The target was a bacterial MORN repeat-containing protein, possibly a single domain of it, and the binder was a nanobody (VHH).

Target sequence: MDWLWTWSGTYFGYREGDNLWTYDGRHVGRFTGTDVFACDGAYLGELIGDNRLITDRAKLGWRQDGFTPFETRIVYACCADYIGYEMDAGYEDFPAPKALTAKHNRERAARRYRTREQADAAVF

Starting nanobody: QVQLQESGGGLEQAGDSLRLSCAASGLTSSLVLSGWFRQAPGKEREFVAYIRLKLGSTYYTNSVKGRFTISRDNAKNTVYLQMNSLKPEDTAVYYCARSRNFENPKLVEGYDYWGQGTQVTVSS

Structure prediction before any mutation:
């Protein structure tokens, strides 16, 4: 488990294996190398150094296959915010955890509906 | 394991130019910050310049701003210090350093790996 902060220094959550989790236990991304993709497959940003998340504006159109998020966890250990770094040209801060909540919930609902639809089709 | 090797030091006249190189080898993919420091006889090692390797931004101590330029060639895993308009006060052993994060980039304590140093001597 590796704790992560945004470029601005906000405590984001953690990496576990190739999975990105928010501080409040939501599964919001997957890593491919250092790049992070949301559950709908959209590029979110990337890991720089040990523990800082940033978004490269040149990659905003990048996509991978989506995924169904894991169930929400309860995470008790919390980290203080860090001092932010100056932003470099061509970059912007990684999305805040709250900005990812609606997207995460929408993808979970869509996956549940599809799974139920497939089960109903199999009965017929 | 990381190894840093400085080169390019030597004896120069005031007003001349010199380019230092710092080649890195080993497990360097996590290194995100490179800096140059210098140590004159009887003095503490002092900060000269840094570069954020992936992002490209740079910072210089006031006494070298406008005269020195730090740059990188990521394909060769090498960082350079171009020193123009040399002064006798620039006489020192120059050290390159690298770090896995951007904490304390102007301080010796902010860097994880160090080269052995290269002598630069500037005569009046």
């Amino acid at each position: 488990m590796d704790w992560l902060w945004t470029w601005s220094g906000t405590y984001f959550g953690y990496r576990e294996g190739d999975n990105l989790w928010t501080y409040d236990g939501r599964h919001v991304g997957r890593f491919t190398g250092t790049d992070v993709f949301a559950c709908d497959g959209a590029y979110l940003g990337e890991l720089i150094g040990d523990n800082r998340l940033i978004t490269d504006r040149a990659k905003l159109g990048w996509r991978q296959d989506g995924f169904t998020p894991f169930e929400t966890r309860i995470v008790y250990a919390c980290c203080a915010d860090y001092i932010g770094y100056e932003m470099d040209a061509g970059y912007e801060d990684f999305p805040a955890p709250k900005a990812l909540t609606a997207k995460h919930n929408r993808e979970r609902a869509a996956r549940r509906y599809r799974t139920r639809e497939q089960a109903d089709a199999a009965v017929f | 394991q990381v190894q840093l090797q400085e080169s390019g030091g030597g004896l120069e006249q005031a007003g001349d130019s010199l380019r230092l190189s710092c080649a890195a080898s080993g497990l360097t993919s996590s290194l995100v910050l490179s800096g140059w420091f210098r140590q004159a006889p009887g003095k503490e090692r002092e900060f000269v310049a840094y570069i954020r390797l992936k992002l490209g931004s740079t910072y210089y101590t006031n006494s070298v701003k406008g005269r020195f330029t730090i740059s990188r060639d990521n394909a060769k895993n090498t960082v350079y210090l171009q020193m123009n308009s040399l002064k006798p006060e620039d006489t020192a052993v120059y050290y390159c350093a690298r770090s896995r994060n951007f904490e304390n980039p102007k301080l010796v304590e902010g860097y994880d790996y160090w080269g052995q140093g290269t002598q630069v001597t500037v005569s009046s």

The site combined strand residues E46, I48, R52 and I54 of the target with loops bearing W7, G49, D50, Y82 through E86, D88 and Y91, and with K59 from a helix. It thus mixed aromatic and aliphatic surface with charged groups, mostly acidic. All structures here were generated by modelling, and the effects on binding were predicted from them, not measured. Numbering runs sequentially along each chain, with no antibody scheme applied.

In the starting nanobody, V32 of CDR1 lay against target I48 and G49. In CDR2, binder R52 and S57 engaged target D88, while L55 rested on target W7, D88 and Y91. In CDR3, binder R100 paired with target D50, F102 met target W7, I48 and Y85, and E103 reached target R52 and Y85. Each design was built on, and compared with, the best one so far, called the incumbent. Substitutions always refer to the binder.

## Design 1: E103Y

With E103Y, predicted binding improved greatly. The glutamate in CDR3 had formed a salt bridge with target R52 and a hydrogen bond to target Y85. Tyrosine gave up the charge pair but still hydrogen-bonded to that arginine, added a hydrogen bond to the backbone of target I83, and packed against I83 and Y85. A ring tipped with a hydroxyl probably suited this partly polar, partly hydrophobic patch better than a carboxylate did. Although binder F102 lost its contact with target I48, this design became the incumbent.

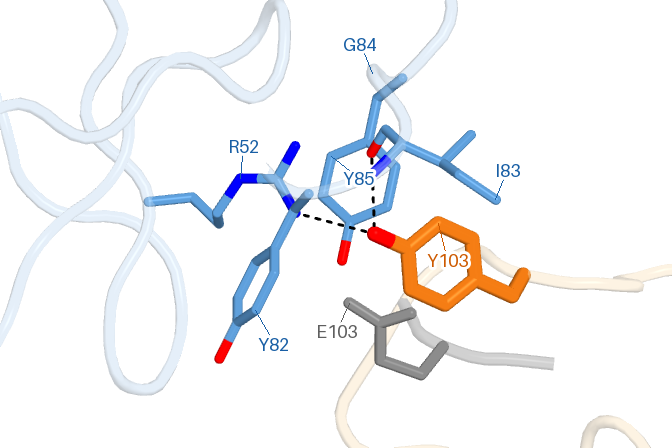
E103Y is shown near target R52, I83 and Y85, with the old side chain in gray, the new one in orange and target residues in blue. Dashes in these pictures mark polar contacts in a single prediction; only those that persist from model to model count as bonds in the text.

## Design 2: S30R/R100E/Y103G

The computed outcome for S30R/R100E/Y103G, set against the incumbent, was a large loss, and the nanobody could not be placed reliably. Binder S30 had only grazed target G49 and D50, but R100 had formed a salt bridge with D50, which a glutamate would be expected to repel. Glycine also removed the ring that had met target R52, I83 and Y85. Either change could have hurt, though their shares could not be separated.

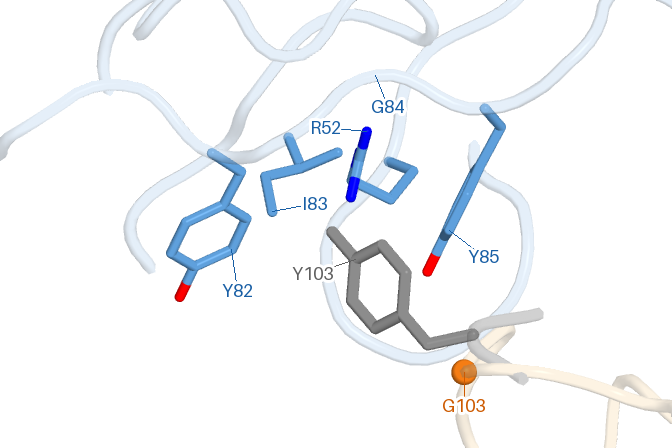
Y103G is overlaid on the earlier design's pose, beside target R52, I83 and Y85.

## Design 3: R52K/K54E/R100Y

With R52K/K54E/R100Y introduced, predicted affinity fell sharply, and no trustworthy complex emerged. In the incumbent, binder R52 had bonded to target D88 and the backbone of E86, K54 had leaned on target I48, and R100 had paired with target D50. The substitutions together made the binder less positive opposite an acidic surface, a plausible cause that could not be assigned to any one of them.

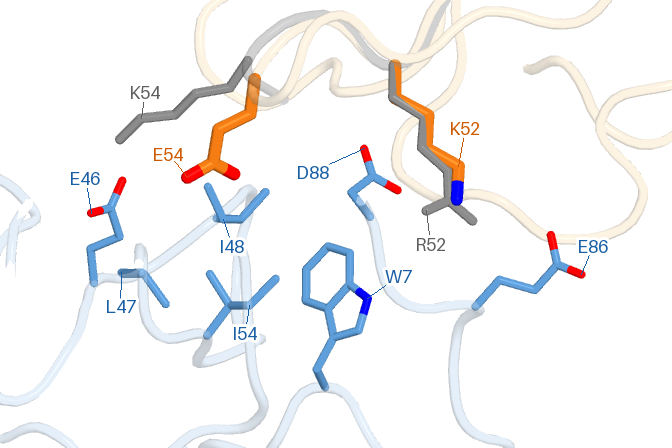
R52K and K54E are laid onto the earlier design's pose, with target E46, I48, E86 and D88 among the residues drawn.

## Design 4: S30N/L55F/F102L

With S30N/L55F/F102L, modelled binding improved. In CDR1, where serine had scarcely reached target G49 and D50, asparagine packed against them and hydrogen-bonded to D50. In CDR2, phenylalanine kept the leucine's contacts with target W7, D88 and Y91 and extended to I48 and I54, apparently covering more of that hydrophobic patch. In CDR3, L102 preserved the packing on target W7 and Y85 and gained a backbone hydrogen bond with Y85. The credit belonged to the set, and all three substitutions were carried forward in the new incumbent.

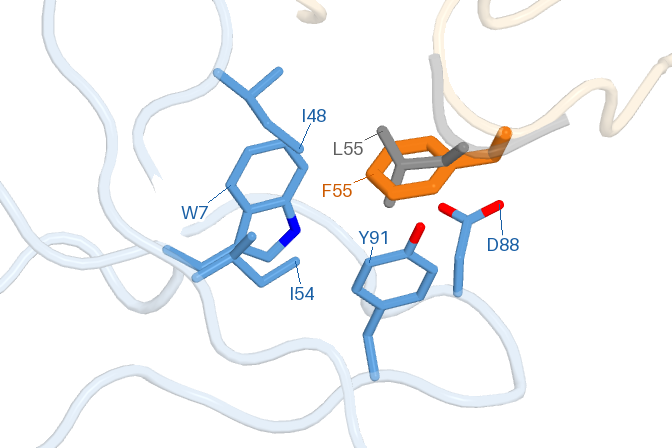
L55F is shown among target W7, I48, I54, D88 and Y91.

## Design 5: N101Q/L102N/Y103F

Relative to the incumbent, the predicted result for N101Q/L102N/Y103F was a heavy loss, with the binding mode left uncertain. Binder N101 had made only marginal contact with target Y85. Its neighbours had more at stake: L102N put a polar amide where leucine had covered target W7 and Y85, and Y103F removed the hydroxyl available for bonding to target R52 and the I83 backbone. Both were reasonable suspects, but neither was tested alone.

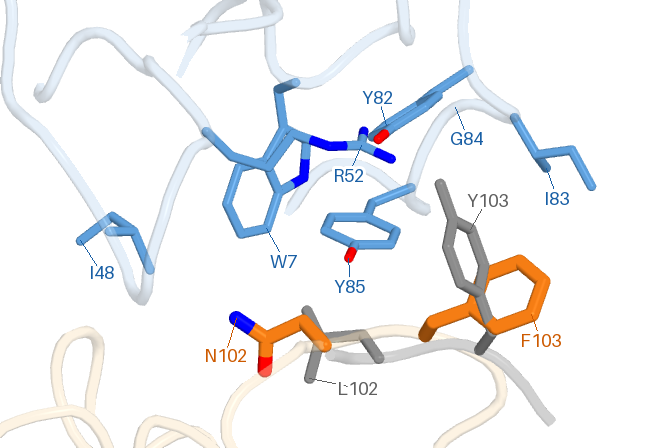
Y103F and L102N are shown with target W7, I48, R52, I83 and Y85.

## Design 6: Y103I

Once Y103I was introduced, computed affinity fell. Isoleucine merely brushed target Y85, losing the tyrosine's hydrogen bonds to target R52 and the I83 backbone along with its packing on I83. Hydrophobic character alone seemed insufficient here, presumably because a short, branched side chain had neither the reach nor the polar tip. Y103 stayed.

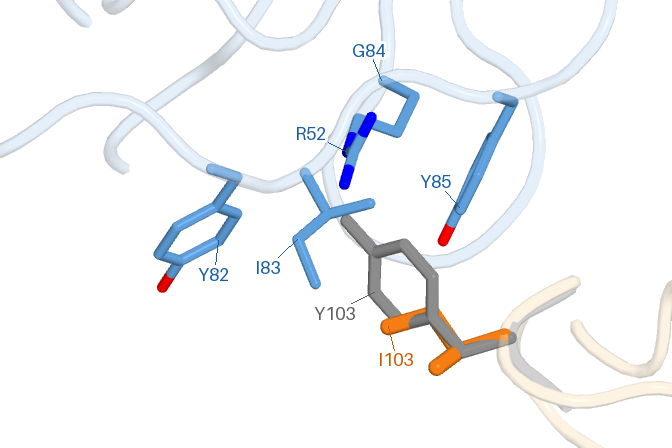
Y103I is shown beside target R52 and the stretch from Y82 to Y85.

## Design 7: R52E

With R52E, predicted binding weakened severely, and the model gave no dependable placement. The binder's arginine had formed a salt bridge with target D88 and a hydrogen bond to the backbone of target E86. Glutamate could supply neither, and its negative charge probably turned attraction to this acidic loop into repulsion.

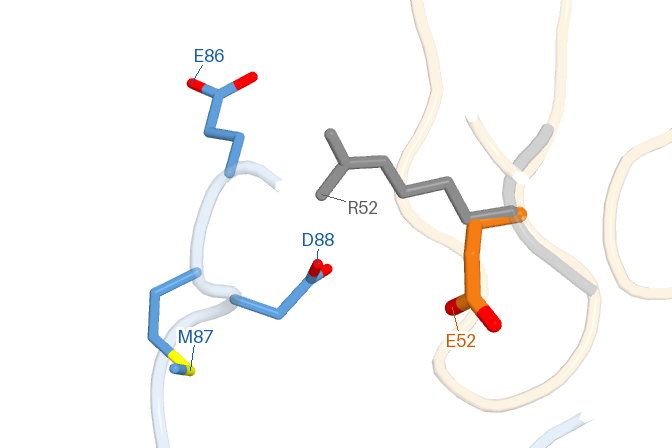
Binder R52E is superimposed on the earlier design's pose, next to target E86, M87 and D88.

## Design 8: N30R

The modelled outcome for N30R, compared with the incumbent, was a wash. Arginine kept the packing against target G49 and D50 and exchanged the asparagine's hydrogen bond to D50 for a salt bridge. The cost of desolvating and ordering a long, charged side chain may have offset the added attraction. The incumbent kept N30.

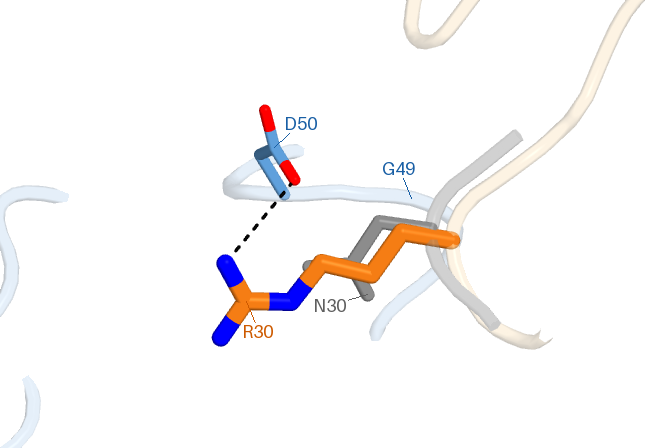
N30R is shown against target G49 and D50.

## Design 9: N30D

With N30D in place, expected affinity dropped steeply, and the complex could not be modelled with confidence. Aspartate is nearly the same shape as the asparagine that had touched target G49 and hydrogen-bonded to D50. Since both a neutral and a positive side chain had been accommodated, repulsion from target D50 was the likeliest explanation.

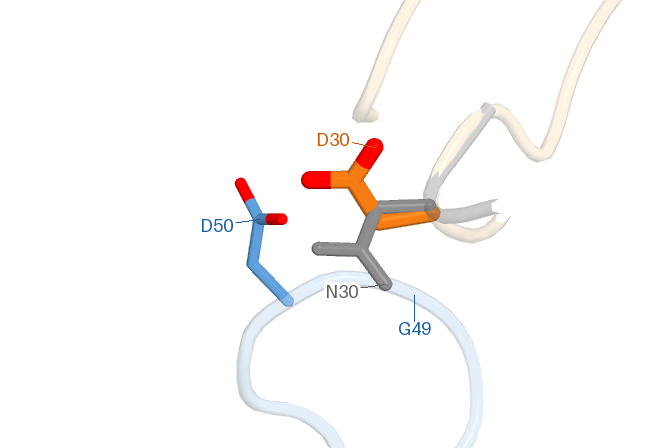
N30D is laid onto the earlier design's pose, beside target G49 and D50.

## Design 10: V32H/F55Y/Y103L

With V32H/F55Y/Y103L, computed binding became much weaker, and no reliable arrangement was found. Histidine added bulk and polarity where valine had lightly touched target I48 and G49. F55Y brought a hydroxyl to a ring seated among target W7, I48, I54, D88 and Y91. Leucine at 103 could not reproduce the tyrosine's hydrogen bonds to target R52 and I83. That last change resembled Y103I, but the other two may also have contributed.

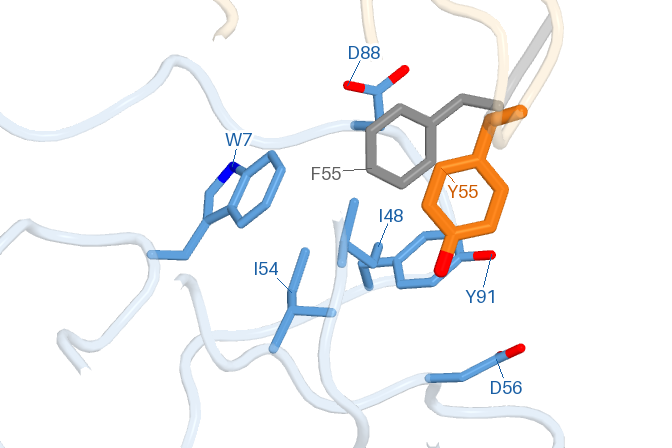
F55Y is overlaid on the earlier design's pose, amid target W7, I48, I54, D88 and Y91.

## Design 11: R52K

The predicted outcome for R52K, with the incumbent as the reference, was a gain. Lysine retained the salt bridge with target D88 and lost the arginine's hydrogen bond to the backbone of target E86, so the contacts did not explain the improvement. Taken with R52E, the result suggested that positive charge mattered more than that hydrogen bond. It also shifted suspicion in design 3 toward K54E and R100Y, although the background had since changed. This design became the incumbent.

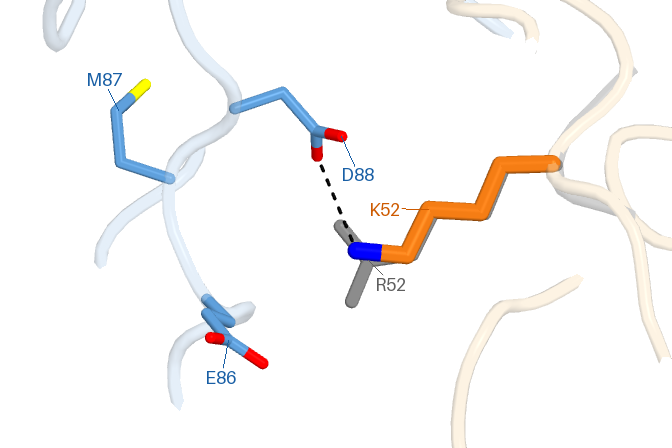
Binder R52K is shown with target E86, M87 and D88.

## Design 12: Y103G

With Y103G introduced alone, modelled affinity fell a long way. Glycine made only glancing contact with target Y85, and the hydrogen bonds to target R52 and I83 vanished along with the ring's packing. Elsewhere, binder V32 settled against target I48 and R100 against target D50, while N30 lost its packing on D50. These shifts evidently did not compensate for the missing tyrosine.

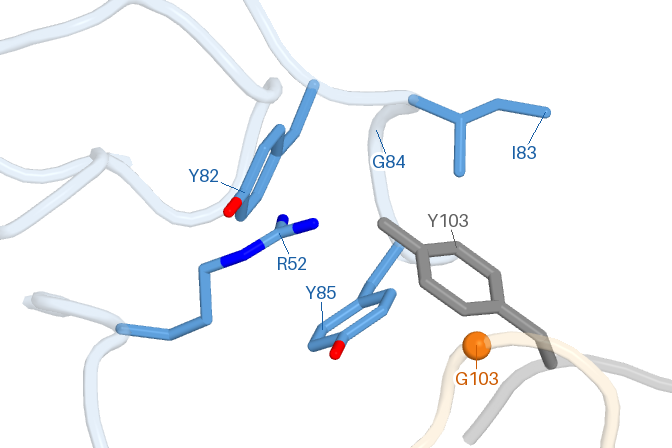
Y103G is shown near target R52, I83 and Y85.

## Design 13: R100I

With R100I, predicted binding weakened greatly. Isoleucine packed against target D50, and the two residues shared a hydrogen bond between their backbones, but the arginine's salt bridge was gone. Because contact persisted, the loss pointed to charge pairing as the main contribution of this CDR3 side chain.

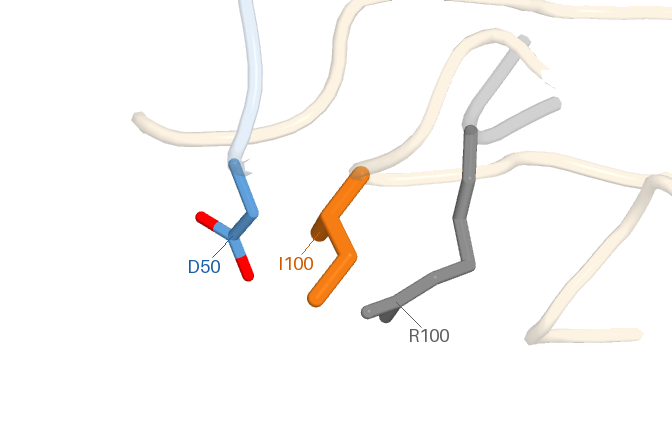
R100I is shown opposite target D50.

## Design 14: S57N

The computed result for S57N, judged against the incumbent, was a large loss. The serine in CDR2 had hydrogen-bonded to target D88, whereas asparagine hardly touched it. An amide can also donate hydrogen bonds, so the difficulty was probably geometric, with the small hydroxyl reaching the carboxylate at a distance and angle that the longer side chain could not match.

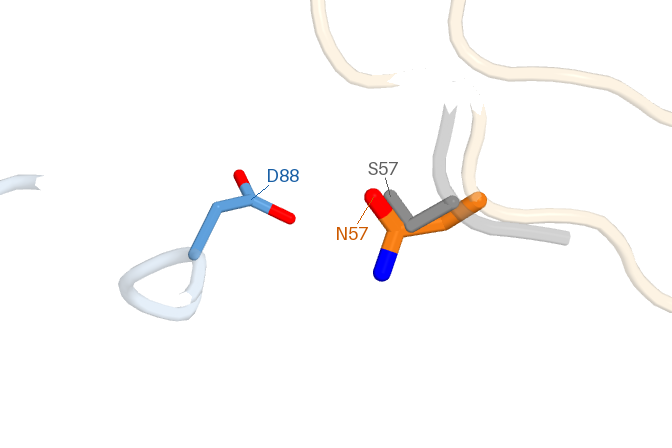
S57N is shown beside target D88.

## Design 15: S57E/R100M/Y103I

With S57E/R100M/Y103I introduced, predicted affinity fell drastically, leaving no credible model of the complex. Glutamate put a negative charge where serine had bonded to target D88, methionine could not form the salt bridge with target D50, and isoleucine lacked the tyrosine's means of bonding to target R52 and I83. Each position had already proved sensitive alone, so the damage may well have been shared.

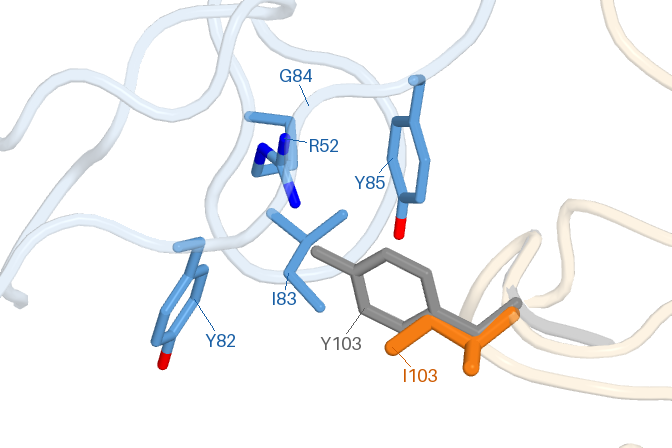
Y103I is superimposed on the earlier design's pose, with target R52, I83 and Y85.

## The final design

Design 11 was the best overall, carrying S30N/R52K/L55F/F102L/E103Y. It was predicted to bind far better than the starting nanobody, and its interface was modelled with confidence.

Final nanobody: QVQLQESGGGLEQAGDSLRLSCAASGLTSNLVLSGWFRQAPGKEREFVAYIKLKFGSTYYTNSVKGRFTISRDNAKNTVYLQMNSLKPEDTAVYYCARSRNLYNPKLVEGYDYWGQGTQVTVSS

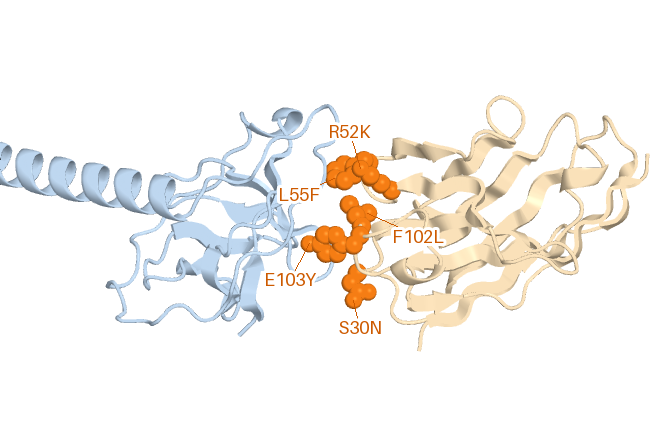
The whole final complex is shown with the target in pale blue, the binder in pale orange and the side chains that differ from the start as orange spheres.

## What the target wanted

The predictions favored positive charges and hydrogen-bond donors opposite the target's aspartates. Target D88 was best served by binder K52 and the small hydroxyl of S57, and target D50 by binder R100 with either asparagine or arginine at 30. Binder K54 paired with target E46 and lay against I48, but it also sat near the like charge of target K59 and was never varied alone.

On the hydrophobic surface, the predictions favored tyrosine at binder position 103, which combined packing on target I83 and Y85 with hydrogen bonds to target R52 and the I83 backbone. They also favored nonpolar side chains around target W7, namely binder F55 and L102, though the evidence for these came only from combined substitutions. They argued against acidic residues at binder positions 30 and 52, and probably at 54, 57 and 100, and against removing the charge at 100, enlarging S57 or trading Y103 for a small or aliphatic residue.